A binder for this site on the DUF960 domain-containing protein from Neobacillus had to cover a greasy helix face bordered by acidic side chains, while also meeting exposed strands that offered backbone hydrogen bonds. All structures and binding effects described here were predicted by computer, and none was measured in a laboratory.

Target sequence: MFEKEKNRFVTRSVDSEVPIEIQVLIWDFIDELKEKRQSEMDYLQVFQLTIQDGVQVIINTQEEPLKEDCIKVTVPKNKMLSTRIWVMDDGNYSTMLFPSDY

Starting design, an 84-residue minibinder: MKIKKGHTVTVKGIELSVEDIDFTLEKDEDGNDVLVFSYKGENYYFFIEDEESVKRAVRFAKIYTALRNGDKKYVSKIFKIERQ

In silico complex, binder last:
């Protein structure tokens, strides 16, 4: 999955609640994961965001095949976020959303 | 409609700067204005409701372009990335 998508959206909830810095990091992480996983990239990418010792931690998981990757980023303190975010591929486009938006 | 760099866009009666970023102004399915940032074949869609939403789109495009181009000086002003 993520092989044909060229259009990237966020939900209104994500637009209003997720700092642009975090949105950029997630899309950049998606691009890195697409290159690394290629045809093994699952259609649902899960991002668990936590704040550990003043650092933004972003843990990615996918279910099939089961994979996990992590980045740690120092972002401005007022831009850090603790939440769960999904990116779902729908063939021609991808959407960044909260689970509750689904 | 392509917005030339260094120009403004008027959205809902408000004139807003897009700086030196090459956005396209489009309509979504409901007729709402959206800004589209294209980078190396990927299109990023941004809602446009007010000045702050345009500023968010501009900020996204600047940070993403710097990150993808490996502009370490600009990127280090924003964050420090460590891969696991």

The binder's strand around positions 42 to 47 paired with the target's strand at K6 and R8. Its first helix lay against the target helix carrying I20, V24 and W27, and its tail followed the target strand around K72. This design was the first running best.

Trial 1 changed L to I at position 67, F to R at position 79 and Q to R at position 84. Binder L67 had rested on target D28, F79 on target E21, L25, V73 and V75, and Q84 on target C70. Computed binding fell sharply. The pose shifted, with I67 moving to target V24, R79 making only a backbone hydrogen bond to target K72, and R84 pairing with target E68. Removing a ring from a largely nonpolar patch may have contributed.

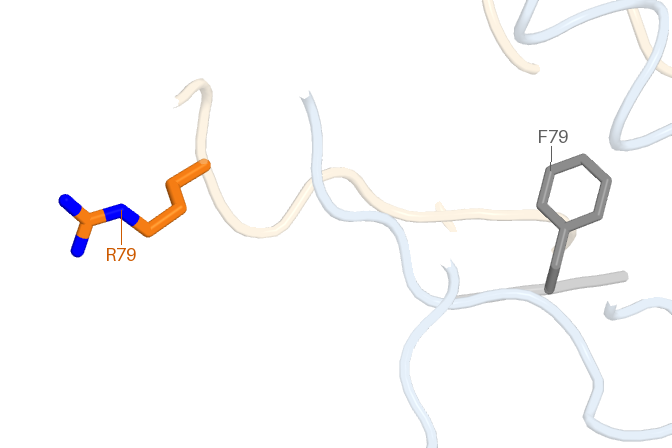
F to R at position 79, with the old binder laid onto the new pose and no target residue near enough to draw; close-ups show old side chains in gray, new ones in orange and target residues in blue. Throughout, dashed lines are the polar contacts of just the one model drawn; the text follows the consensus of the predictions, so the two can differ.

Trial 2 combined E to P at position 42, R to Q at position 56 and E to R at position 82. Binder E42 had formed salt bridges with target R8 and K34, R56 had formed one with target D15, and E82 had bonded to the backbone of target K72. The set was predicted to be harmless but was not kept. P42 lay against target K4 and R8, Q56 still touched target I20, and R82 retained the backbone bond. The lost salt bridges therefore seemed dispensable.

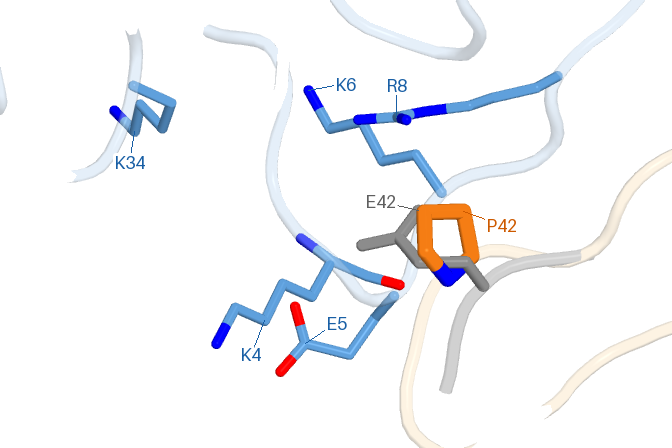
E to P at position 42, beside target K4, E5, R8 and K34.

In trial 3, the edits were N to F at position 43, L to F at position 67 and R to L at position 68. Binder N43 had hydrogen-bonded to target N7, L67 had touched target D28, and R68 had bridged target D28 and D31. The variant scored far below the running best. F43 preserved the strand pairing and F67 shifted to target V24, but L68 had no lasting contact. The acidic edge of the target helix had lost a positive partner, which plausibly added to the cost.

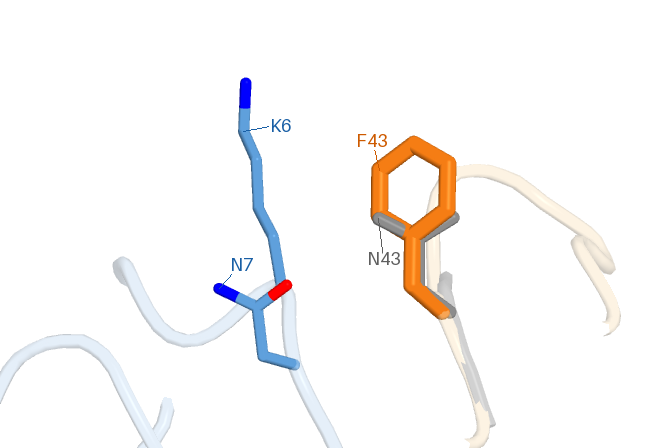
N to F at position 43, with target K6 and N7.

Trial 4 introduced R to Y at position 56, L to Q at position 67 and E to D at position 82. The original residues had contacted target D15 and I20, D28, and K72, respectively. Together the edits were expected to hurt badly. No reliable binding arrangement emerged, so contacts could not explain the result.

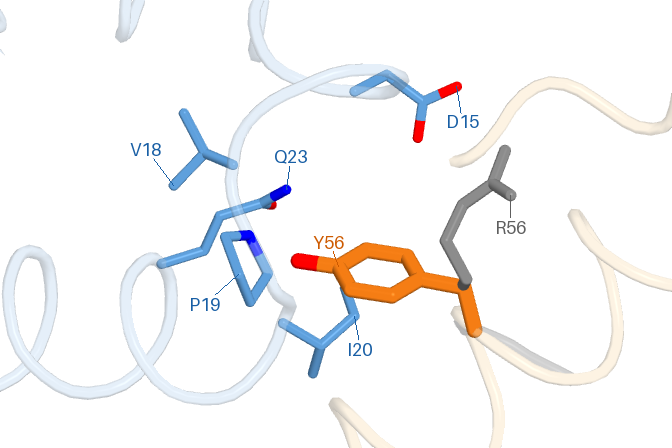
R to Y at position 56, laid onto the earlier design's pose near target D15, I20 and Q23.

Trial 5 edited the tail region: F to Y at position 79, K to R at position 80 and Q to R at position 84. Binder F79 had covered the patch around target L25, while K80 and Q84 had bonded to the backbone at target T74 and C70. Computed binding hardly moved, and the starting design stayed. Y79 retained the ring's contacts, R80 only grazed target T74, and R84 came away from the target. Those backbone bonds apparently mattered little here.

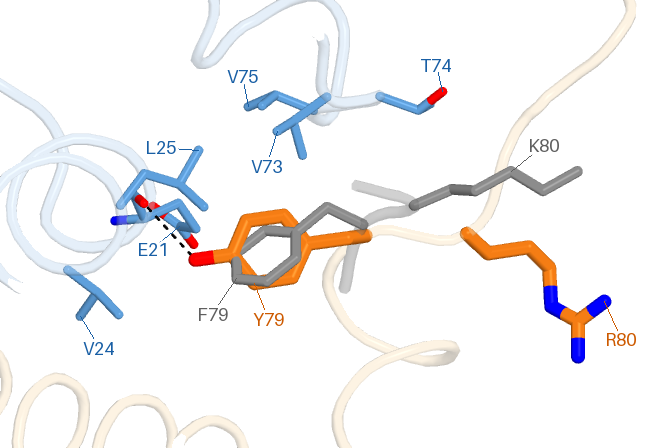
F to Y at position 79 and K to R at position 80, with target E21, L25, V73, T74 and V75.

Trial 6 made E to D at position 42, F to L at position 60 and Y to F at position 64. Binder E42 had paired with target R8 and K34, F60 had spanned target I20, Q23, V24 and W27, and Y64 had hydrogen-bonded to target D31. The combination was predicted to be very harmful. D42 formed salt bridges with target K4 and R8 but approached the like charge of target D31. L60 reached only target I20 and V24, and F64 lacked the hydroxyl for its bond. Thinner packing, repulsion and the missing bond were all possible causes.

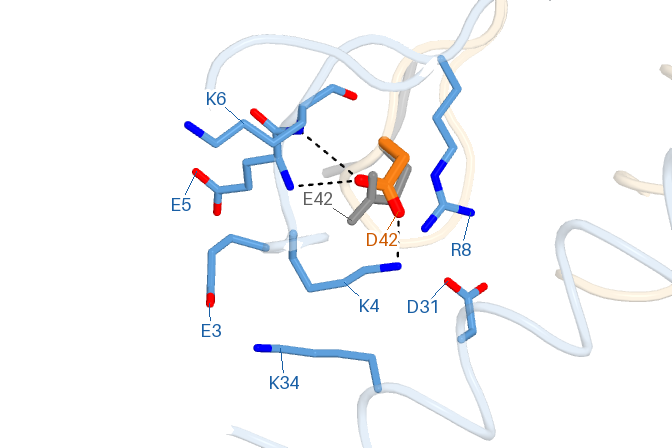
E to D at position 42, among target K4, R8, D31 and K34.

Trial 7 tested F to L at position 47, Y to F at position 64 and L to Y at position 67. Binder F47 had lain across target V10, T11, R12 and D15, Y64 had bonded to target D31, and L67 had met target D28. Computed binding went down steeply. L47 scarcely reached target R12, and F64 again lost the hydrogen bond. Y67 gained a bond to target D28, which apparently could not offset the losses.

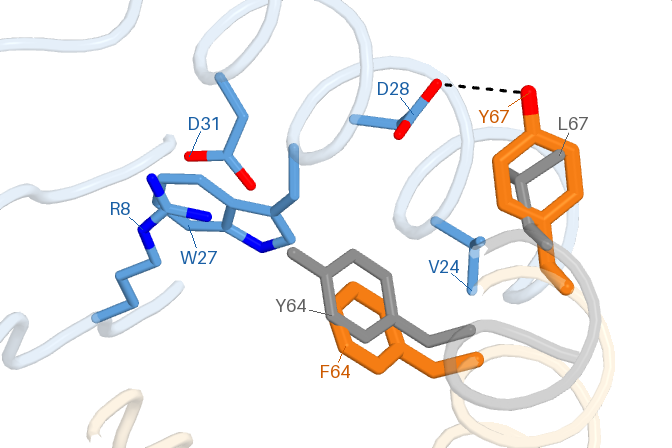
Y to F at position 64 and L to Y at position 67, facing target V24, W27, D28 and D31.

Trial 8 comprised R to T at position 56, L to V at position 67 and Q to N at position 84, whose original residues had touched target D15 and I20, D28, and C70, respectively. This design scored well below the running best, by a large margin. V67 stayed on target D28, while T56 and N84 only brushed target I20 and C70. Shorter side chains may have loosened the fit, and the β-branched T and V generally suit a helix less well.

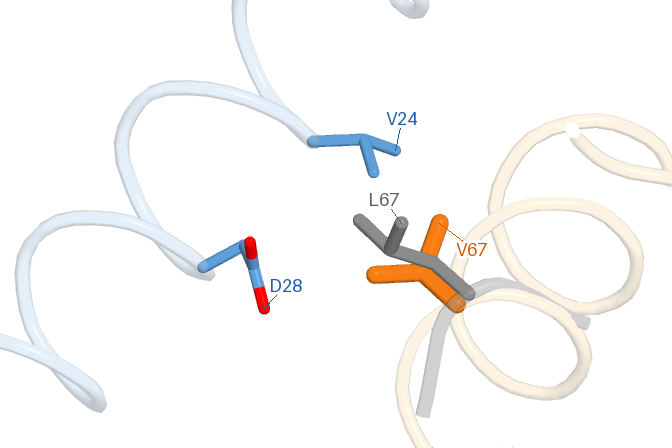
L to V at position 67, next to target V24 and D28.

Trial 9 changed E to K at position 42, Y to E at position 44 and Q to F at position 84. Binder E42 had paired with target R8 and K34, Y44 had lain on target R8 and W27, and Q84 had met target C70. The edits were expected neither to help nor to hurt, and were not retained. K42 bonded to the backbone of target K4, E44 still met target R8 and W27, and F84 leaned on target K72. Tolerance of a reversed charge suggested that position 42 did not need an acid.

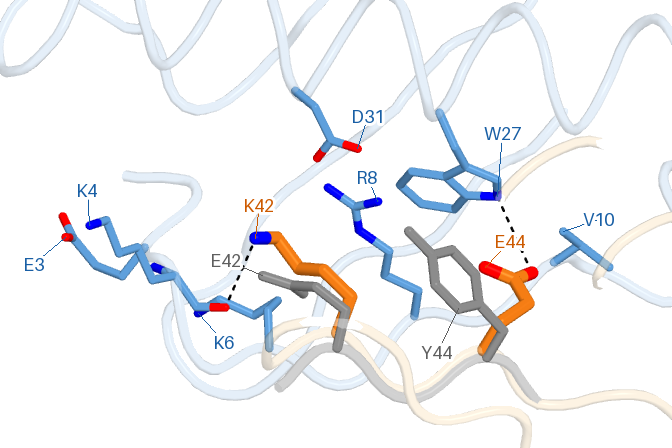
E to K at position 42 and Y to E at position 44, with target K4, R8 and W27.

In trial 10, the edits were E to D at position 42, R to W at position 59 and F to Y at position 60. Binder E42 had paired with target R8 and K34, R59 had touched target I20, and F60 had covered the target helix from I20 to W27. A large drop in computed binding followed. D42 lost the salt bridges and again sat near target D31, W59 added a bond to target E21, and Y60 kept the ring's contacts. Repulsion or a partly buried hydroxyl might have been responsible, but the contacts gave no clear answer.

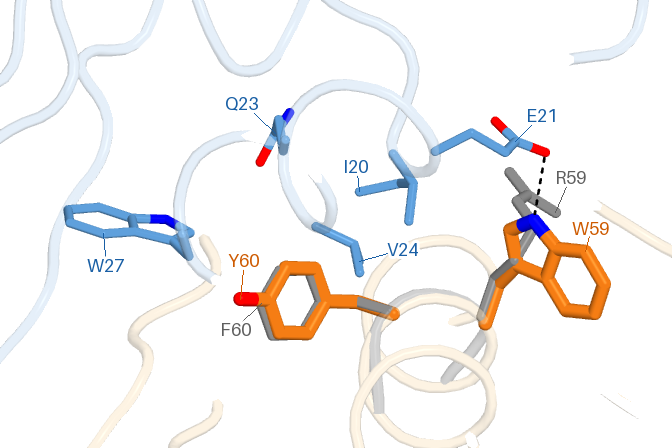
F to Y at position 60 and R to W at position 59, against target I20, E21, V24 and W27.

Trial 11 combined E to N at position 42, Y to F at position 45 and R to S at position 56. Binder E42 and R56 had held their original salt bridges, and Y45 had hydrogen-bonded to target N7 and R8. The variant scored about level with the running best, which remained in place. N42 rested on target R8, F45 on target N7 and F9, and S56 on target I20. As in trial 2, the salt bridges appeared optional.

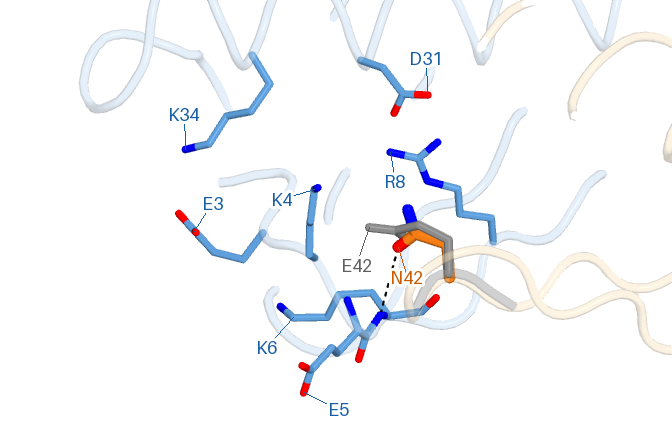
E to N at position 42, near target E5, K6, R8 and K34.

Trial 12 introduced R to Q at position 56, F to P at position 79 and K to S at position 80. Binder R56 had paired with target D15, F79 had covered the patch around target L25, and K80 had bonded to target T74. These edits were predicted to be severely harmful, and no dependable pose was found. Because Q56 had been tolerated earlier, the other edits were likelier causes, particularly a proline within the binder's second helix.

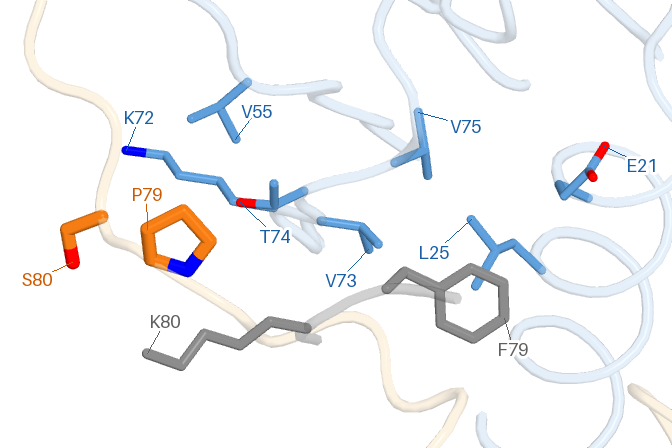
F to P at position 79 and K to S at position 80, laid onto the earlier design's pose near target L25, V73, T74 and V75.

Trial 13 made I to L at position 3, E to N at position 42 and Y to F at position 44. Binder I3 had no stable target contact, E42 had sat near target E5 while pairing with target R8 and K34, and Y44 had packed on target R8 and W27 and bonded to R8. Computed binding went up, and all three edits entered the new running best. L3 remained off the interface, N42 hydrogen-bonded to target R8, and F44 kept the packing. Binder G41 also gained a backbone bond to target K6, and N43 a bond to target E5. A neutral amide may have suited this mixed-charge surface, although N42 had brought no gain in trial 11.

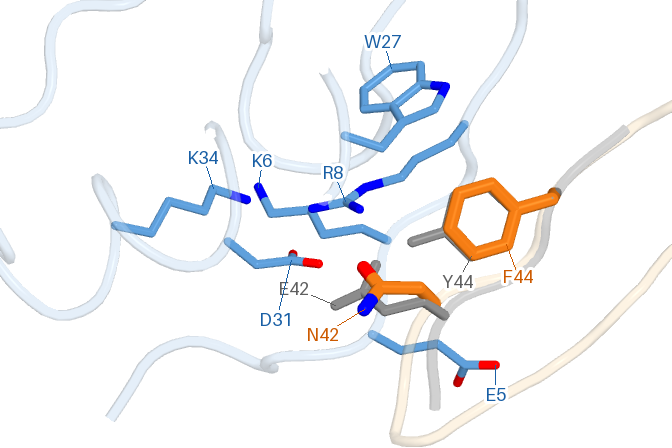
E to N at position 42 and Y to F at position 44, with target E5, R8 and W27.

Trial 14 applied F to L at position 44, F to Y at position 47 and L to F at position 67 to that design. Binder F44 had touched target R8 and W27, F47 target R12 and D15, and L67 target V24 and D28. The result scored far below the running best. L44 kept its partners and F67 lay on target L25 and D28, but Y47 withdrew to a faint contact with target F9. Losing the packing at position 47, as in trial 7, was one plausible cause.

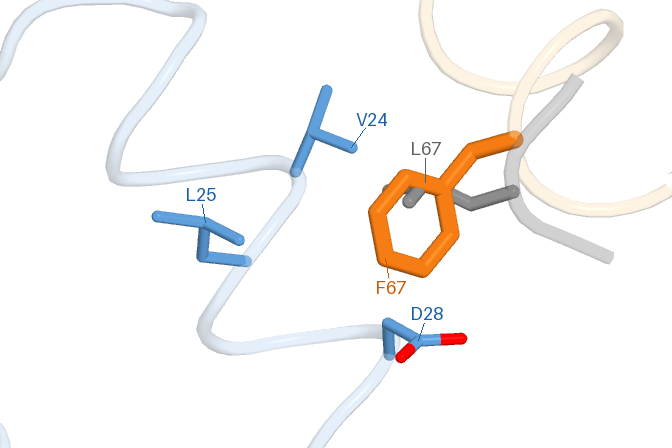
L to F at position 67, with target V24, L25 and D28.

Trial 15 tested N to S at position 42, F to Y at position 44 and Y to F at position 45. Binder N42 had bonded to target R8, F44 had lain on target R8 and W27, and Y45 had bonded to target N7. The set was expected to hurt. S42 made only glancing contacts, Y44 regained its bond to target R8, and F45 lost the bond to target N7. The recently gained bonds to target K6 and E5 also disappeared, suggesting a looser strand pairing.

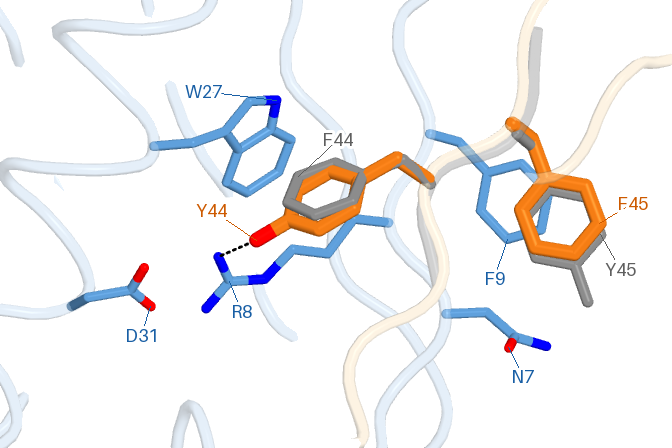
Y to F at position 45 and F to Y at position 44, beside target N7, R8, F9 and W27.

Trial 16 changed G to Y at position 41, F to Y at position 79 and R to Y at position 83. Binder G41 had bonded to the backbone of target K6, F79 had covered the patch around target L25, and R83 had no persistent contact in the running best. The edits were predicted to be helpful and were carried forward. Y41 kept the backbone bond and added packing on target E3 and E5. The tail rearranged: Y79 only skimmed target P76, while Y83 covered target L25 and V73 and hydrogen-bonded to target D28. Tyrosine plausibly suited a greasy patch with an acidic rim, though no edit was tested alone.

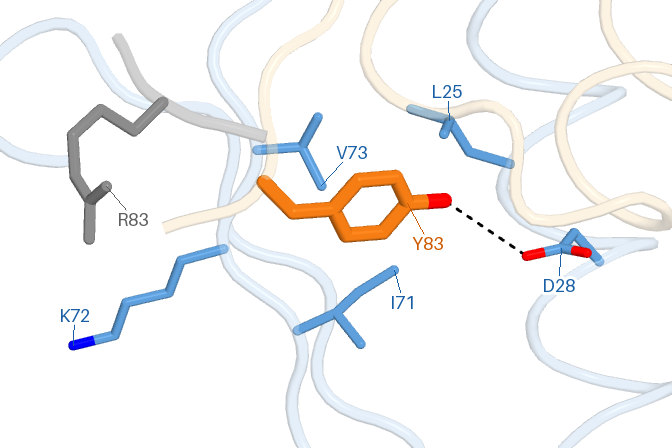
R to Y at position 83, with the old binder laid onto the new pose near target L25, D28 and V73.

The design from trial 16 was the overall best. It carried L3, Y41, N42, F44, Y79 and Y83, scored far above the starting design, and had a confidently predicted interface.

Final sequence: MKLKKGHTVTVKGIELSVEDIDFTLEKDEDGNDVLVFSYKYNNFYFFIEDEESVKRAVRFAKIYTALRNGDKKYVSKIYKIEYQ

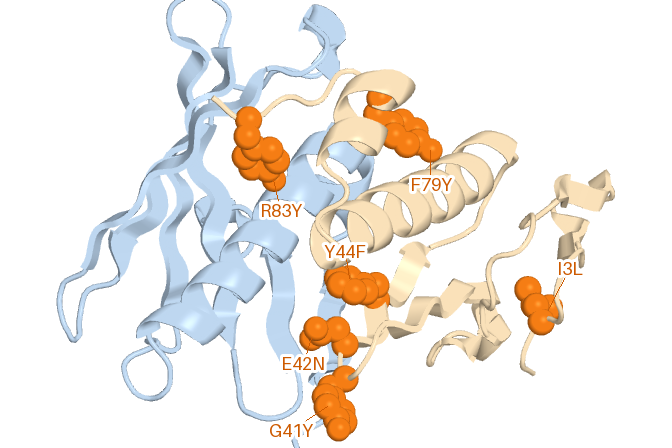
The whole final complex, with the target in pale blue, the binder in pale orange and side chains that differ from the start as orange spheres.

The predictions favored a binder that paired with the target strand at K6 and R8 while covering the neighboring helix. On the binder's strand, they favored a neutral amide at position 42 and rings at 41, 44, 45 and 47, with F47 against target R12 and D15. On its helix, they favored F60 over the nonpolar face, L67 beside target D28, the Y64 hydroxyl toward target D31, and a positive R68 at the acidic edge. In the tail, they favored an aromatic ring over target L25 and V73, supplied finally by Y83. The salt bridges at positions 42 and 56 appeared expendable.

The predictions disfavored D at position 42, R or P at position 79, and every replacement tried at positions 47, 60, 64, 67 and 68. Because edits always came in groups, these preferences remained inferences about individual residues.